# Shaping an antibody Fv against a cyanobacterial DUF6883 protein

The starting design is an antibody Fv with no settled position on its target, a DUF6883 domain-containing protein from Cyanophyceae. Nothing here is measured: every structure and every effect on binding is a computed prediction.

Target, possibly one domain of the full protein: MKLKEIVSDLFIDPRKLAEYALNSDNPAGSDKAIIFQRRLGFDRENYELLLAQISAKTLDAEAILGLNDKHGQRYTVDLEIVGTQGQQEIVRTGWIVEPGSNVARLVTLFVRR

Starting design: VH: QVQLQESGPGLVKPSETLSLTCTVSGFSLEDYDNHWVRQAPGKGLEWLGVIRLLGNTSYNTPFTSRLTISVDTSKNQFSLKLSSVTAADTAVYYCARSDVLVFGHWGQGTLVTVSS VL: EIVLTQSPDFQSVTPKEKVTITCRASQSVESQLHWYQQKPDQSPKLLIKHASTLMSGIPSRFSGSGSGTDFTLTINSLEAEDAATYYCQQSLQTPLTFGQGTKLEIK

Computed backbone of the complex, before any changes:
Amino acid sequence: MKLKEIVSDLFIDPRKLAEYALNSDNPAGSDKAIIFQRRLGFDRENYELLLAQISAKTLDAEAILGLNDKHGQRYTVDLEIVGTQGQQEIVRTGWIVEPGSNVARLVTLFVRR
Amino acid sequence: QVQLQESGPGLVKPSETLSLTCTVSGFSLEDYDNHWVRQAPGKGLEWLGVIRLLGNTSYNTPFTSRLTISVDTSKNQFSLKLSSVTAADTAVYYCARSDVLVFGHWGQGTLVTVSS
Amino acid sequence: EIVLTQSPDFQSVTPKEKVTITCRASQSVESQLHWYQQKPDQSPKLLIKHASTLMSGIPSRFSGSGSGTDFTLTINSLEAEDAATYYCQQSLQTPLTFGQGTKLEIK
């Protein structure tokens, strides 16, 4: 089941990329940031290139059903991402759809091994 | 309602610095990446650079030595300075907010003429 | 840098006809290709993002297609108000680049 059969739009806070997933100085996400830079070449100086691919690809990708709680229904979406030097890796993205919402909000991302 | 508005002098002398300000409303500059794009009379669109929500910048290659983009979040403004201008810098200058590198919101544009 | 080449540079068209405009990228931009309309003395207006997604408020006679290097903007039944210059823009890599533009005018 593709994510577009569930939601009509995405919400991606750029800080999720710039401050956490791609920030090697942030202890909470430094391992992920190092892998993003090493495997795909993404960092805080070019995060918009990663964001653009996620934004363009996610609605058409398969959504894997995750946990449901009072905050909403979660989904996992794996995306094929092109790095700054043409590298290709799978990036796993995690999304939440709040009760009554038709928008999926990005909550996690990392390079899948 | 998202709005962007360019302001600044319409005439700049050669070798001087072109300085423009974009005043925004309906969103916070700390939440979006914001850009400058220009269009020489009768010509196409040329991306100049971006100031990101965290304040870091990137510039198109021909402008890296002459262009500075800065932000004043307390005034909801971001600015462009282009030094050492020539007649080739005569253009309509637009500020624009990107939604993930797609330009959904533009200012009205301001013509800057570089002339003696 | 990714160069976008549009075709044609200009076209004189009759109302109600189908119009196609092409944009060719010098290397693959996947679906990171967007279309804008610009009327004289106005700022550009976003029509289509990500090759084929029509923006809210844009008439359904506009559509976009393509991926990789070859993209098409289609106006299925041209109206007089569609006389404008059209630009493609890529967002796969910086610097962001625009096509040279396609001017449509009414016969």

The prefixes H: and L: mark the binder's heavy and light chains, and target residues have no prefix. Numbering is sequential along each chain.

## The heavy-chain loops

Problem: H:E30Y and H:D31E put an aromatic ring and a longer acid into CDR-H1, where the original residues have no reliable contacts. What do they do to the binder's predicted affinity for the target?

Solution: Nothing meaningful; predicted affinity holds steady. The Fv's placement remains uncertain, and the starting design stays the best design so far.

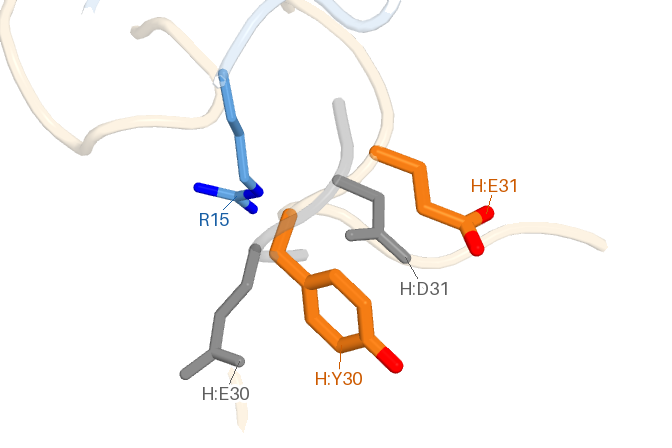
H:E30Y and H:D31E are shown with target Arg15, with old side chains in gray, new ones in orange and the target in blue. These views use one predicted model apiece and draw its polar contacts as dashes; only those that persist from model to model count as bonds in the text.

Problem: H:L53Y replaces a CDR-H2 leucine, whose partners are undefined, with tyrosine. Will the target be bound less tightly in the prediction?

Solution: Yes, it is predicted to be bound less tightly, and leucine stays. The larger ring may be harder to accommodate, but no dependable contacts show this.

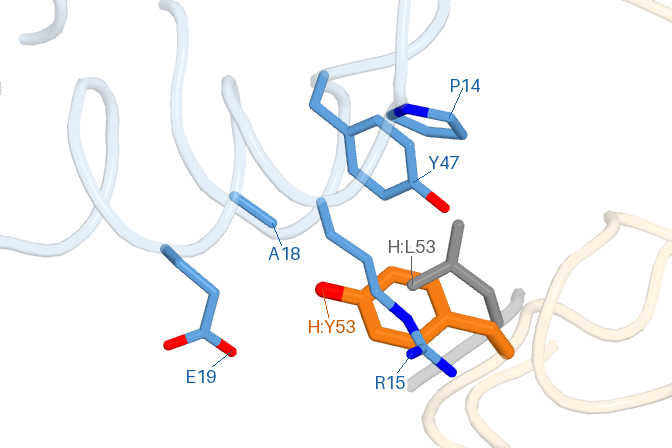
H:L53Y is shown with target Pro14, Arg15, Ala18, Glu19 and Tyr47.

Problem: H:L54Q changes the neighboring leucine, also without clear partners, to a polar glutamine. Does it improve predicted binding?

Solution: No, it makes predicted binding worse and is dropped. The loss of hydrophobic surface is a possible cause, though the complex is too uncertain to tell.

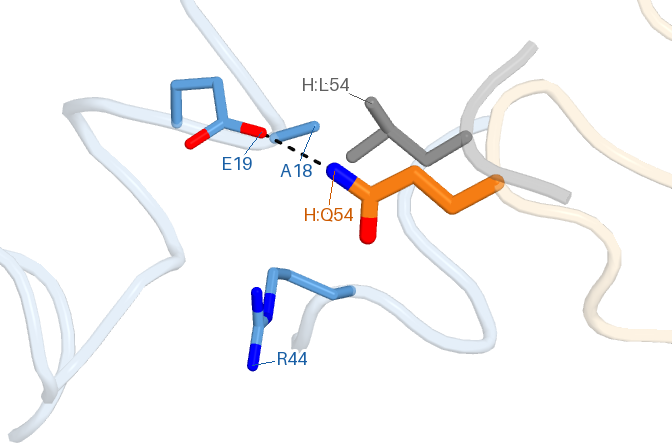
H:L54Q is shown with target Ala18, Glu19 and Arg44.

Problem: H:L54G removes the same side chain altogether. What does this do to computed affinity?

Solution: It lowers computed affinity, and the Fv still has no settled position. Both glutamine and glycine fall short of H:Leu54, which suggests that a nonpolar side chain is useful here.

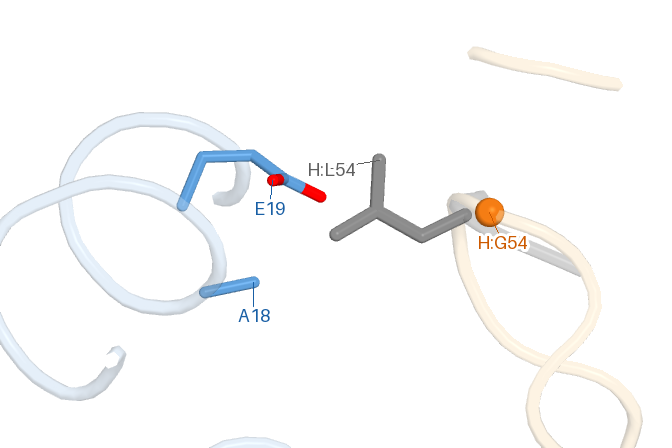
H:L54G is shown with target Ala18 and Glu19.

Problem: H:L101H puts a polar ring in place of a CDR-H3 leucine whose contacts are unresolved. Is the target expected to be bound less tightly?

Solution: Yes, weaker binding is expected, so leucine remains. The histidine cannot be placed reliably, and contacts offer no explanation.

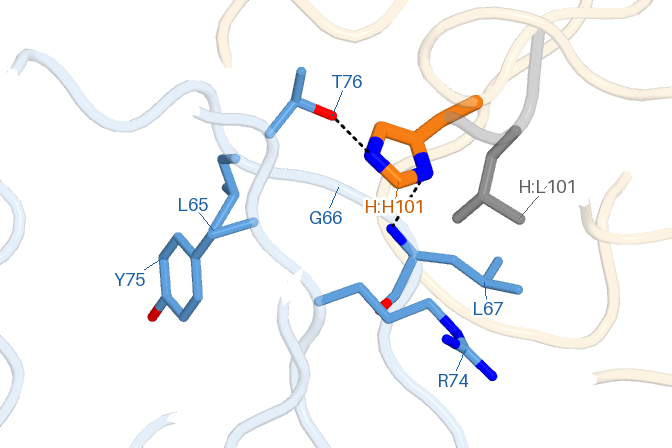
H:L101H is shown with the old binder laid onto the new pose, alongside target Leu65, Gly66, Leu67, Arg74, Tyr75 and Thr76.

Problem: H:D33R turns a short CDR-H1 acid with no assignable partner into a long, positive side chain. Does it improve modelled binding?

Solution: No, modelled binding gets worse, and aspartate is kept. Size and charge change together, and the uncertain complex cannot tell their effects apart.

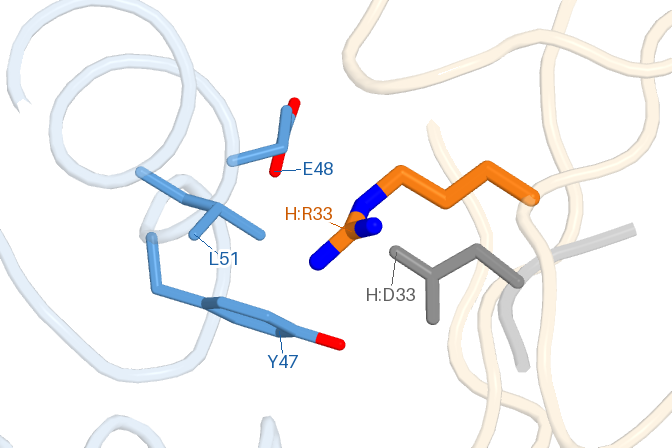
H:D33R is shown with target Tyr47, Glu48 and Leu51.

Problem: H:L101K swaps the CDR-H3 leucine, still without defined contacts, for lysine. What does it do to predicted affinity?

Solution: It lowers predicted affinity, with the placement again unresolved. Since histidine also does worse, this position may prefer a hydrophobic residue to a polar or charged one.

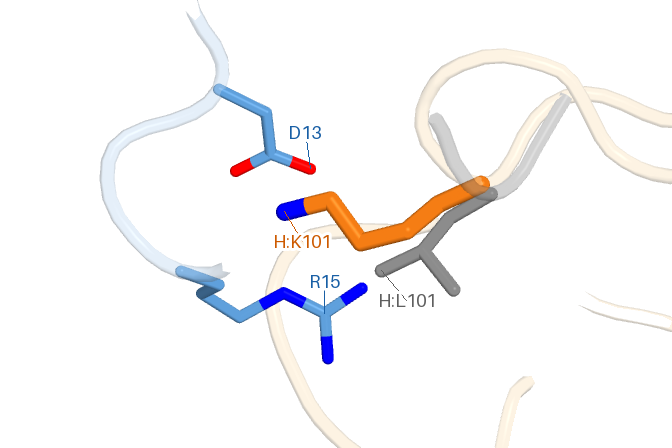
H:L101K is shown with the old binder laid onto the new pose, alongside target Asp13 and Arg15.

Problem: H:R52M exchanges a CDR-H2 arginine of unknown contacts for an uncharged methionine. Will the modelled target be bound less tightly?

Solution: Yes, modelled binding weakens. Arginine's charge or hydrogen bonding may matter, although neither design docks clearly enough to show it. The starting design remains the best design so far.

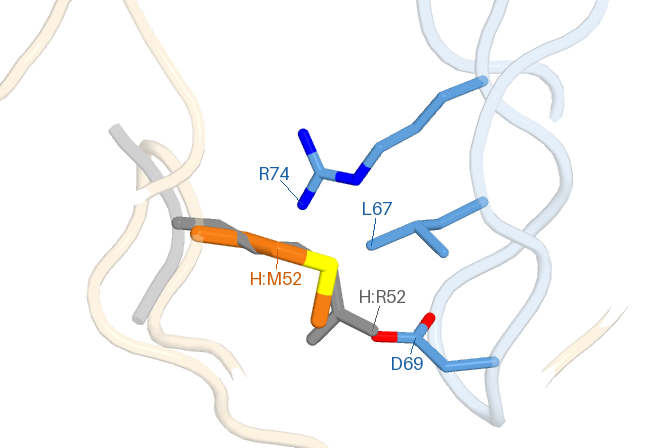
H:R52M is shown with the old binder laid onto the new pose, alongside target Leu67, Asp69 and Arg74.

## CDR-L3 and CDR-H1

Problem: L:T94Y replaces a small CDR-L3 threonine, which has no established partner, with tyrosine. Does it improve predicted binding?

Solution: Yes, predicted binding improves greatly, and the Fv now takes a defined position. L:Tyr94 hydrogen-bonds to target Glu48 and lies against both that residue and target Leu49.

Tyrosine probably suits this stretch of helix because its ring covers nonpolar surface while its hydroxyl meets the acid, at a reach that threonine lacks. This becomes the best design so far.

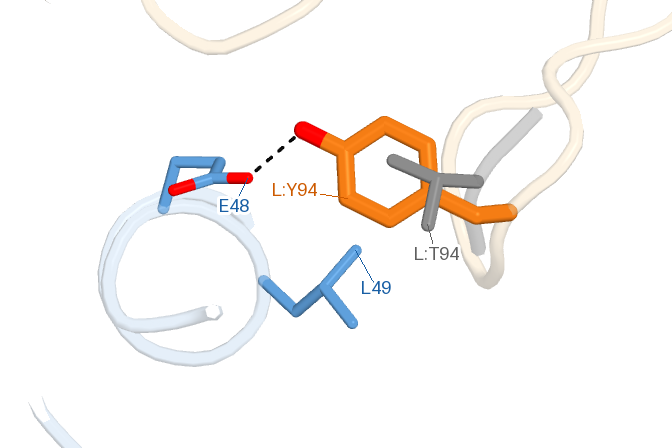
L:T94Y is shown with target Glu48 and Leu49.

Problem: H:E30Q and H:D31T neutralize two CDR-H1 acids. The backbone of H:Glu30 hydrogen-bonds to target Arg15, and H:Asp31 forms a salt bridge with the same arginine. What do the mutations do to computed affinity?

Solution: Nothing meaningful; computed affinity stays about level. H:Gln30 makes no lasting contact, and H:Thr31 only grazes target Pro14. The lost interactions seem to contribute little, perhaps because water competes for them. Neither mutation is carried forward.

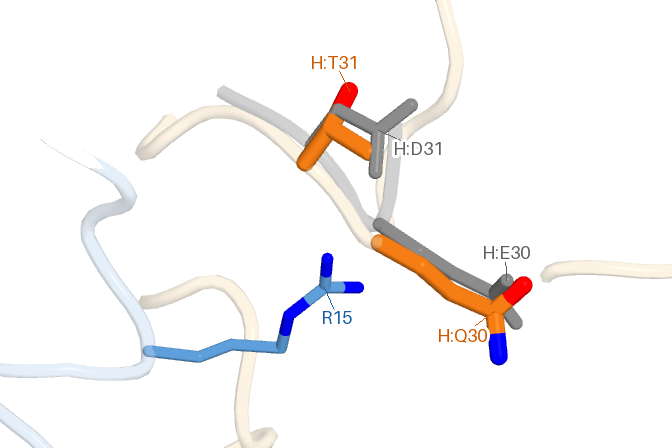
H:E30Q and H:D31T are shown with target Arg15.

## CDR-L1 and CDR-H3

Problem: L:Q32L puts leucine in place of a CDR-L1 glutamine that rests on target Ala52 and hydrogen-bonds to its backbone. Is the target predicted to be bound less tightly?

Solution: No, it is predicted to be bound more tightly. L:Leu32 gives up the hydrogen bond but spreads across target Ala52, Gln53 and Ala56. The small, nonpolar alanines lie a helical turn apart and probably make a better seat for leucine than for an amide.

Elsewhere, the salt bridge from H:Asp31 to target Arg15 disappears, another sign that it is dispensable. L:Q32L joins L:T94Y in the best design so far.

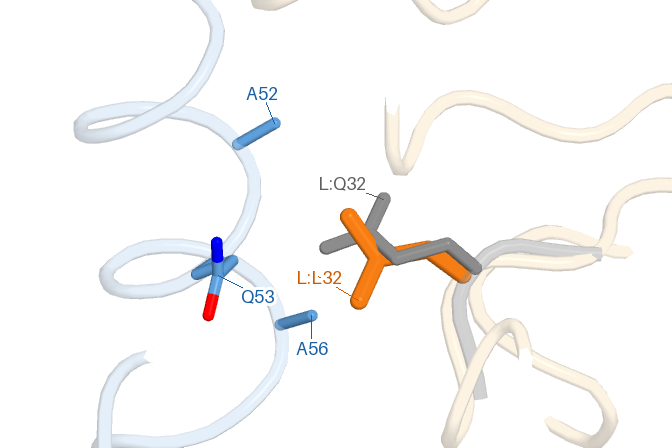
L:Q32L is shown with target Ala52, Gln53 and Ala56.

Problem: H:L101H and L:S31W bring rings into CDR-H3 and CDR-L1. H:Leu101 presses against target Glu48 and Leu49, while L:Ser31 just brushes target Ala56. Does the pair improve modelled binding?

Solution: No, it makes modelled binding far worse, and the Fv loses its defined position. Histidine may be too polar for the surface that leucine covers, in keeping with its effect alone in the starting design. The bulky tryptophan could also contribute, so the size of the loss cannot be assigned to either. Both are dropped.

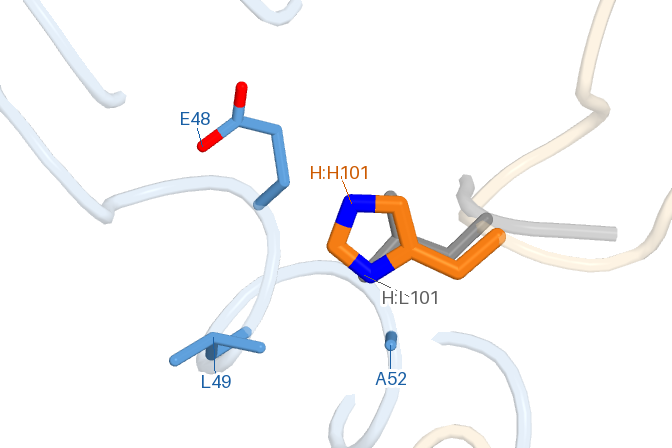
H:L101H is shown with target Glu48, Leu49 and Ala52.

## CDR-H2 and the light-chain loops

Problem: H:N56T and L:S91V introduce short, branched side chains into CDR-H2 and CDR-L3. H:Asn56 hydrogen-bonds to target Glu45 and the backbone of target Arg44, and L:Ser91 lightly contacts target Leu49 and Ala52. What happens to predicted affinity?

Solution: Predicted affinity rises sharply. H:Thr56 leans on target Glu45 without the old hydrogen bonds, L:Val91 only skims target Leu49, and H:Leu101 extends its packing to target Ala52.

The loops may settle more snugly against the helix, but these modest contact changes do not fully explain the gain, and neither mutation can take the credit alone. Both enter the best design so far.

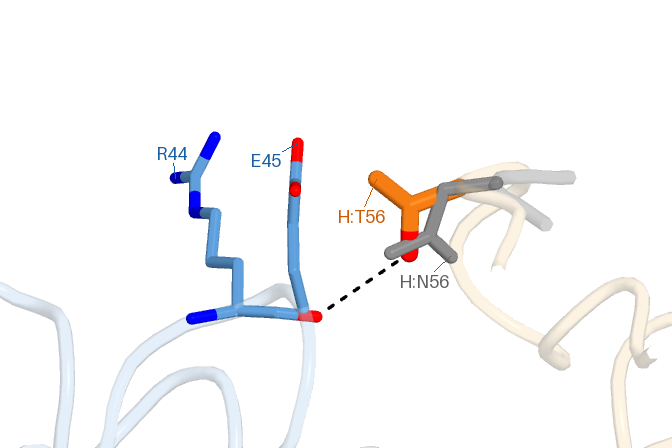
H:N56T is shown with target Arg44 and Glu45.

Problem: H:R52L and L:L92V shorten side chains in the same two loops. H:Arg52 forms a salt bridge with target Glu48, hydrogen-bonds to the backbone of target Glu45, and lies along both residues and target Tyr47. L:Leu92 sits against target Gln53. Will the target be bound less tightly in the prediction?

Solution: Yes, predicted binding is much weaker. H:Leu52 still meets target Glu45 and Tyr47 but makes neither polar bond, and L:Val92 leaves target Gln53 for a glancing contact with target Leu49.

Other contacts shift too. H:Asp33 loses a hydrogen bond to target Tyr47 and moves against target Glu48, while L:His50 parts from target Ser55. New packing appears between L:Glu30 and target Val82, and between L:Tyr94 and target Asn46.

Removing a positive charge from this acidic patch is a plausible cause, consistent with H:R52M, although L:L92V may share the blame. Neither is kept.

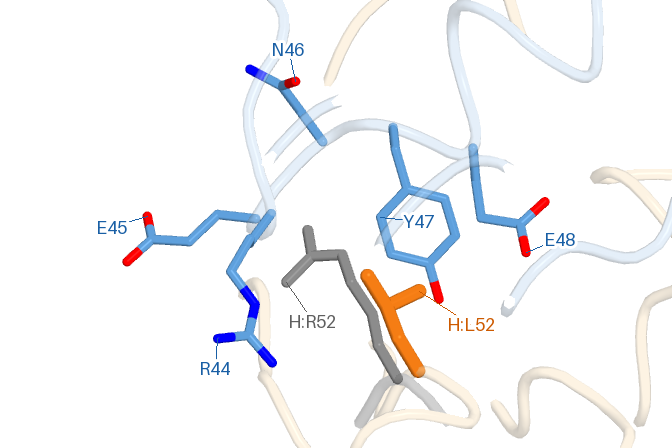
H:R52L is shown with target Arg44, Glu45, Asn46, Tyr47 and Glu48.

Problem: L:H50W enlarges a CDR-L2 ring that rests on target Ser55 and Ala56. Does it improve computed binding?

Solution: No, the computed effect is roughly neutral. L:Trp50 keeps those partners and also reaches target Ala52. That alanine is already in contact with other binder residues, so further coverage may add little. Histidine stays.

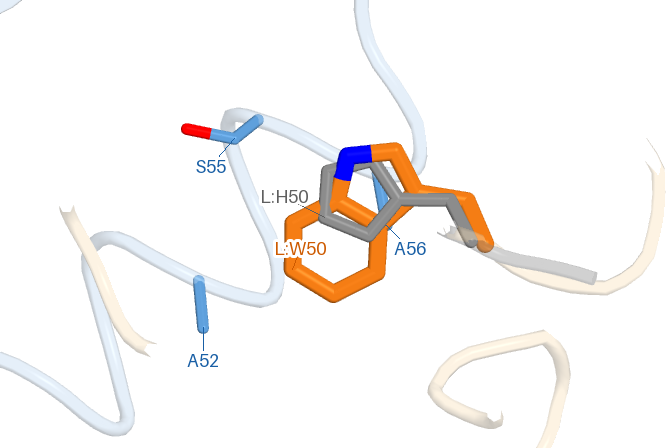
L:H50W is shown with target Ala52, Ser55 and Ala56.

## The whole interface

The best design overall carries H:N56T, L:Q32L, L:S91V and L:T94Y. It is predicted to bind far better than the starting design, through a confidently modelled interface.

Final design: VH: QVQLQESGPGLVKPSETLSLTCTVSGFSLEDYDNHWVRQAPGKGLEWLGVIRLLGTTSYNTPFTSRLTISVDTSKNQFSLKLSSVTAADTAVYYCARSDVLVFGHWGQGTLVTVSS VL: EIVLTQSPDFQSVTPKEKVTITCRASQSVESLLHWYQQKPDQSPKLLIKHASTLMSGIPSRFSGSGSGTDFTLTINSLEAEDAATYYCQQVLQYPLTFGQGTKLEIK

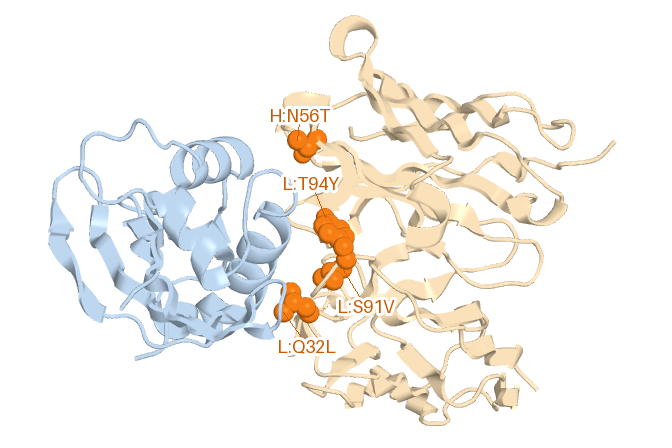
The whole final complex is shown with the target in pale blue, the binder in pale orange and the side chains that differ from the start as orange spheres.

The predictions favor a binder that covers the target helix from Tyr47 to Lys57 with mostly hydrophobic side chains. The clearest single gains come from L:Tyr94, which offers a ring and a hydroxyl at target Glu48 and Leu49, and from L:Leu32, over target Ala52, Gln53 and Ala56. H:Val100, H:Leu101 and L:Leu92 add to this cover. H:Thr56 and L:Val91 are favored as a pair, and either histidine or tryptophan serves at L:50.

Polar and charged partners flank the packing. H:Arg52 pairs with target Glu48, and L:Glu30 with target Lys57. H:Asp33 hydrogen-bonds to target Tyr47 and lies close to the like charge of target Glu48, yet arginine in its place is disfavored in the starting design. Beyond the helix, H:Leu53 meets target Pro14 and Arg15, and H:Leu54 meets target Arg44.

The predictions argue against histidine or lysine at H:101, an uncharged replacement for H:Arg52, tyrosine at H:53, and glutamine or glycine at H:54. They are largely indifferent to the changes tried at H:30 and H:31. Overall, they favor close nonpolar fit along the helix, with polar partners kept for target Glu48, over preserving every hydrogen bond and salt bridge.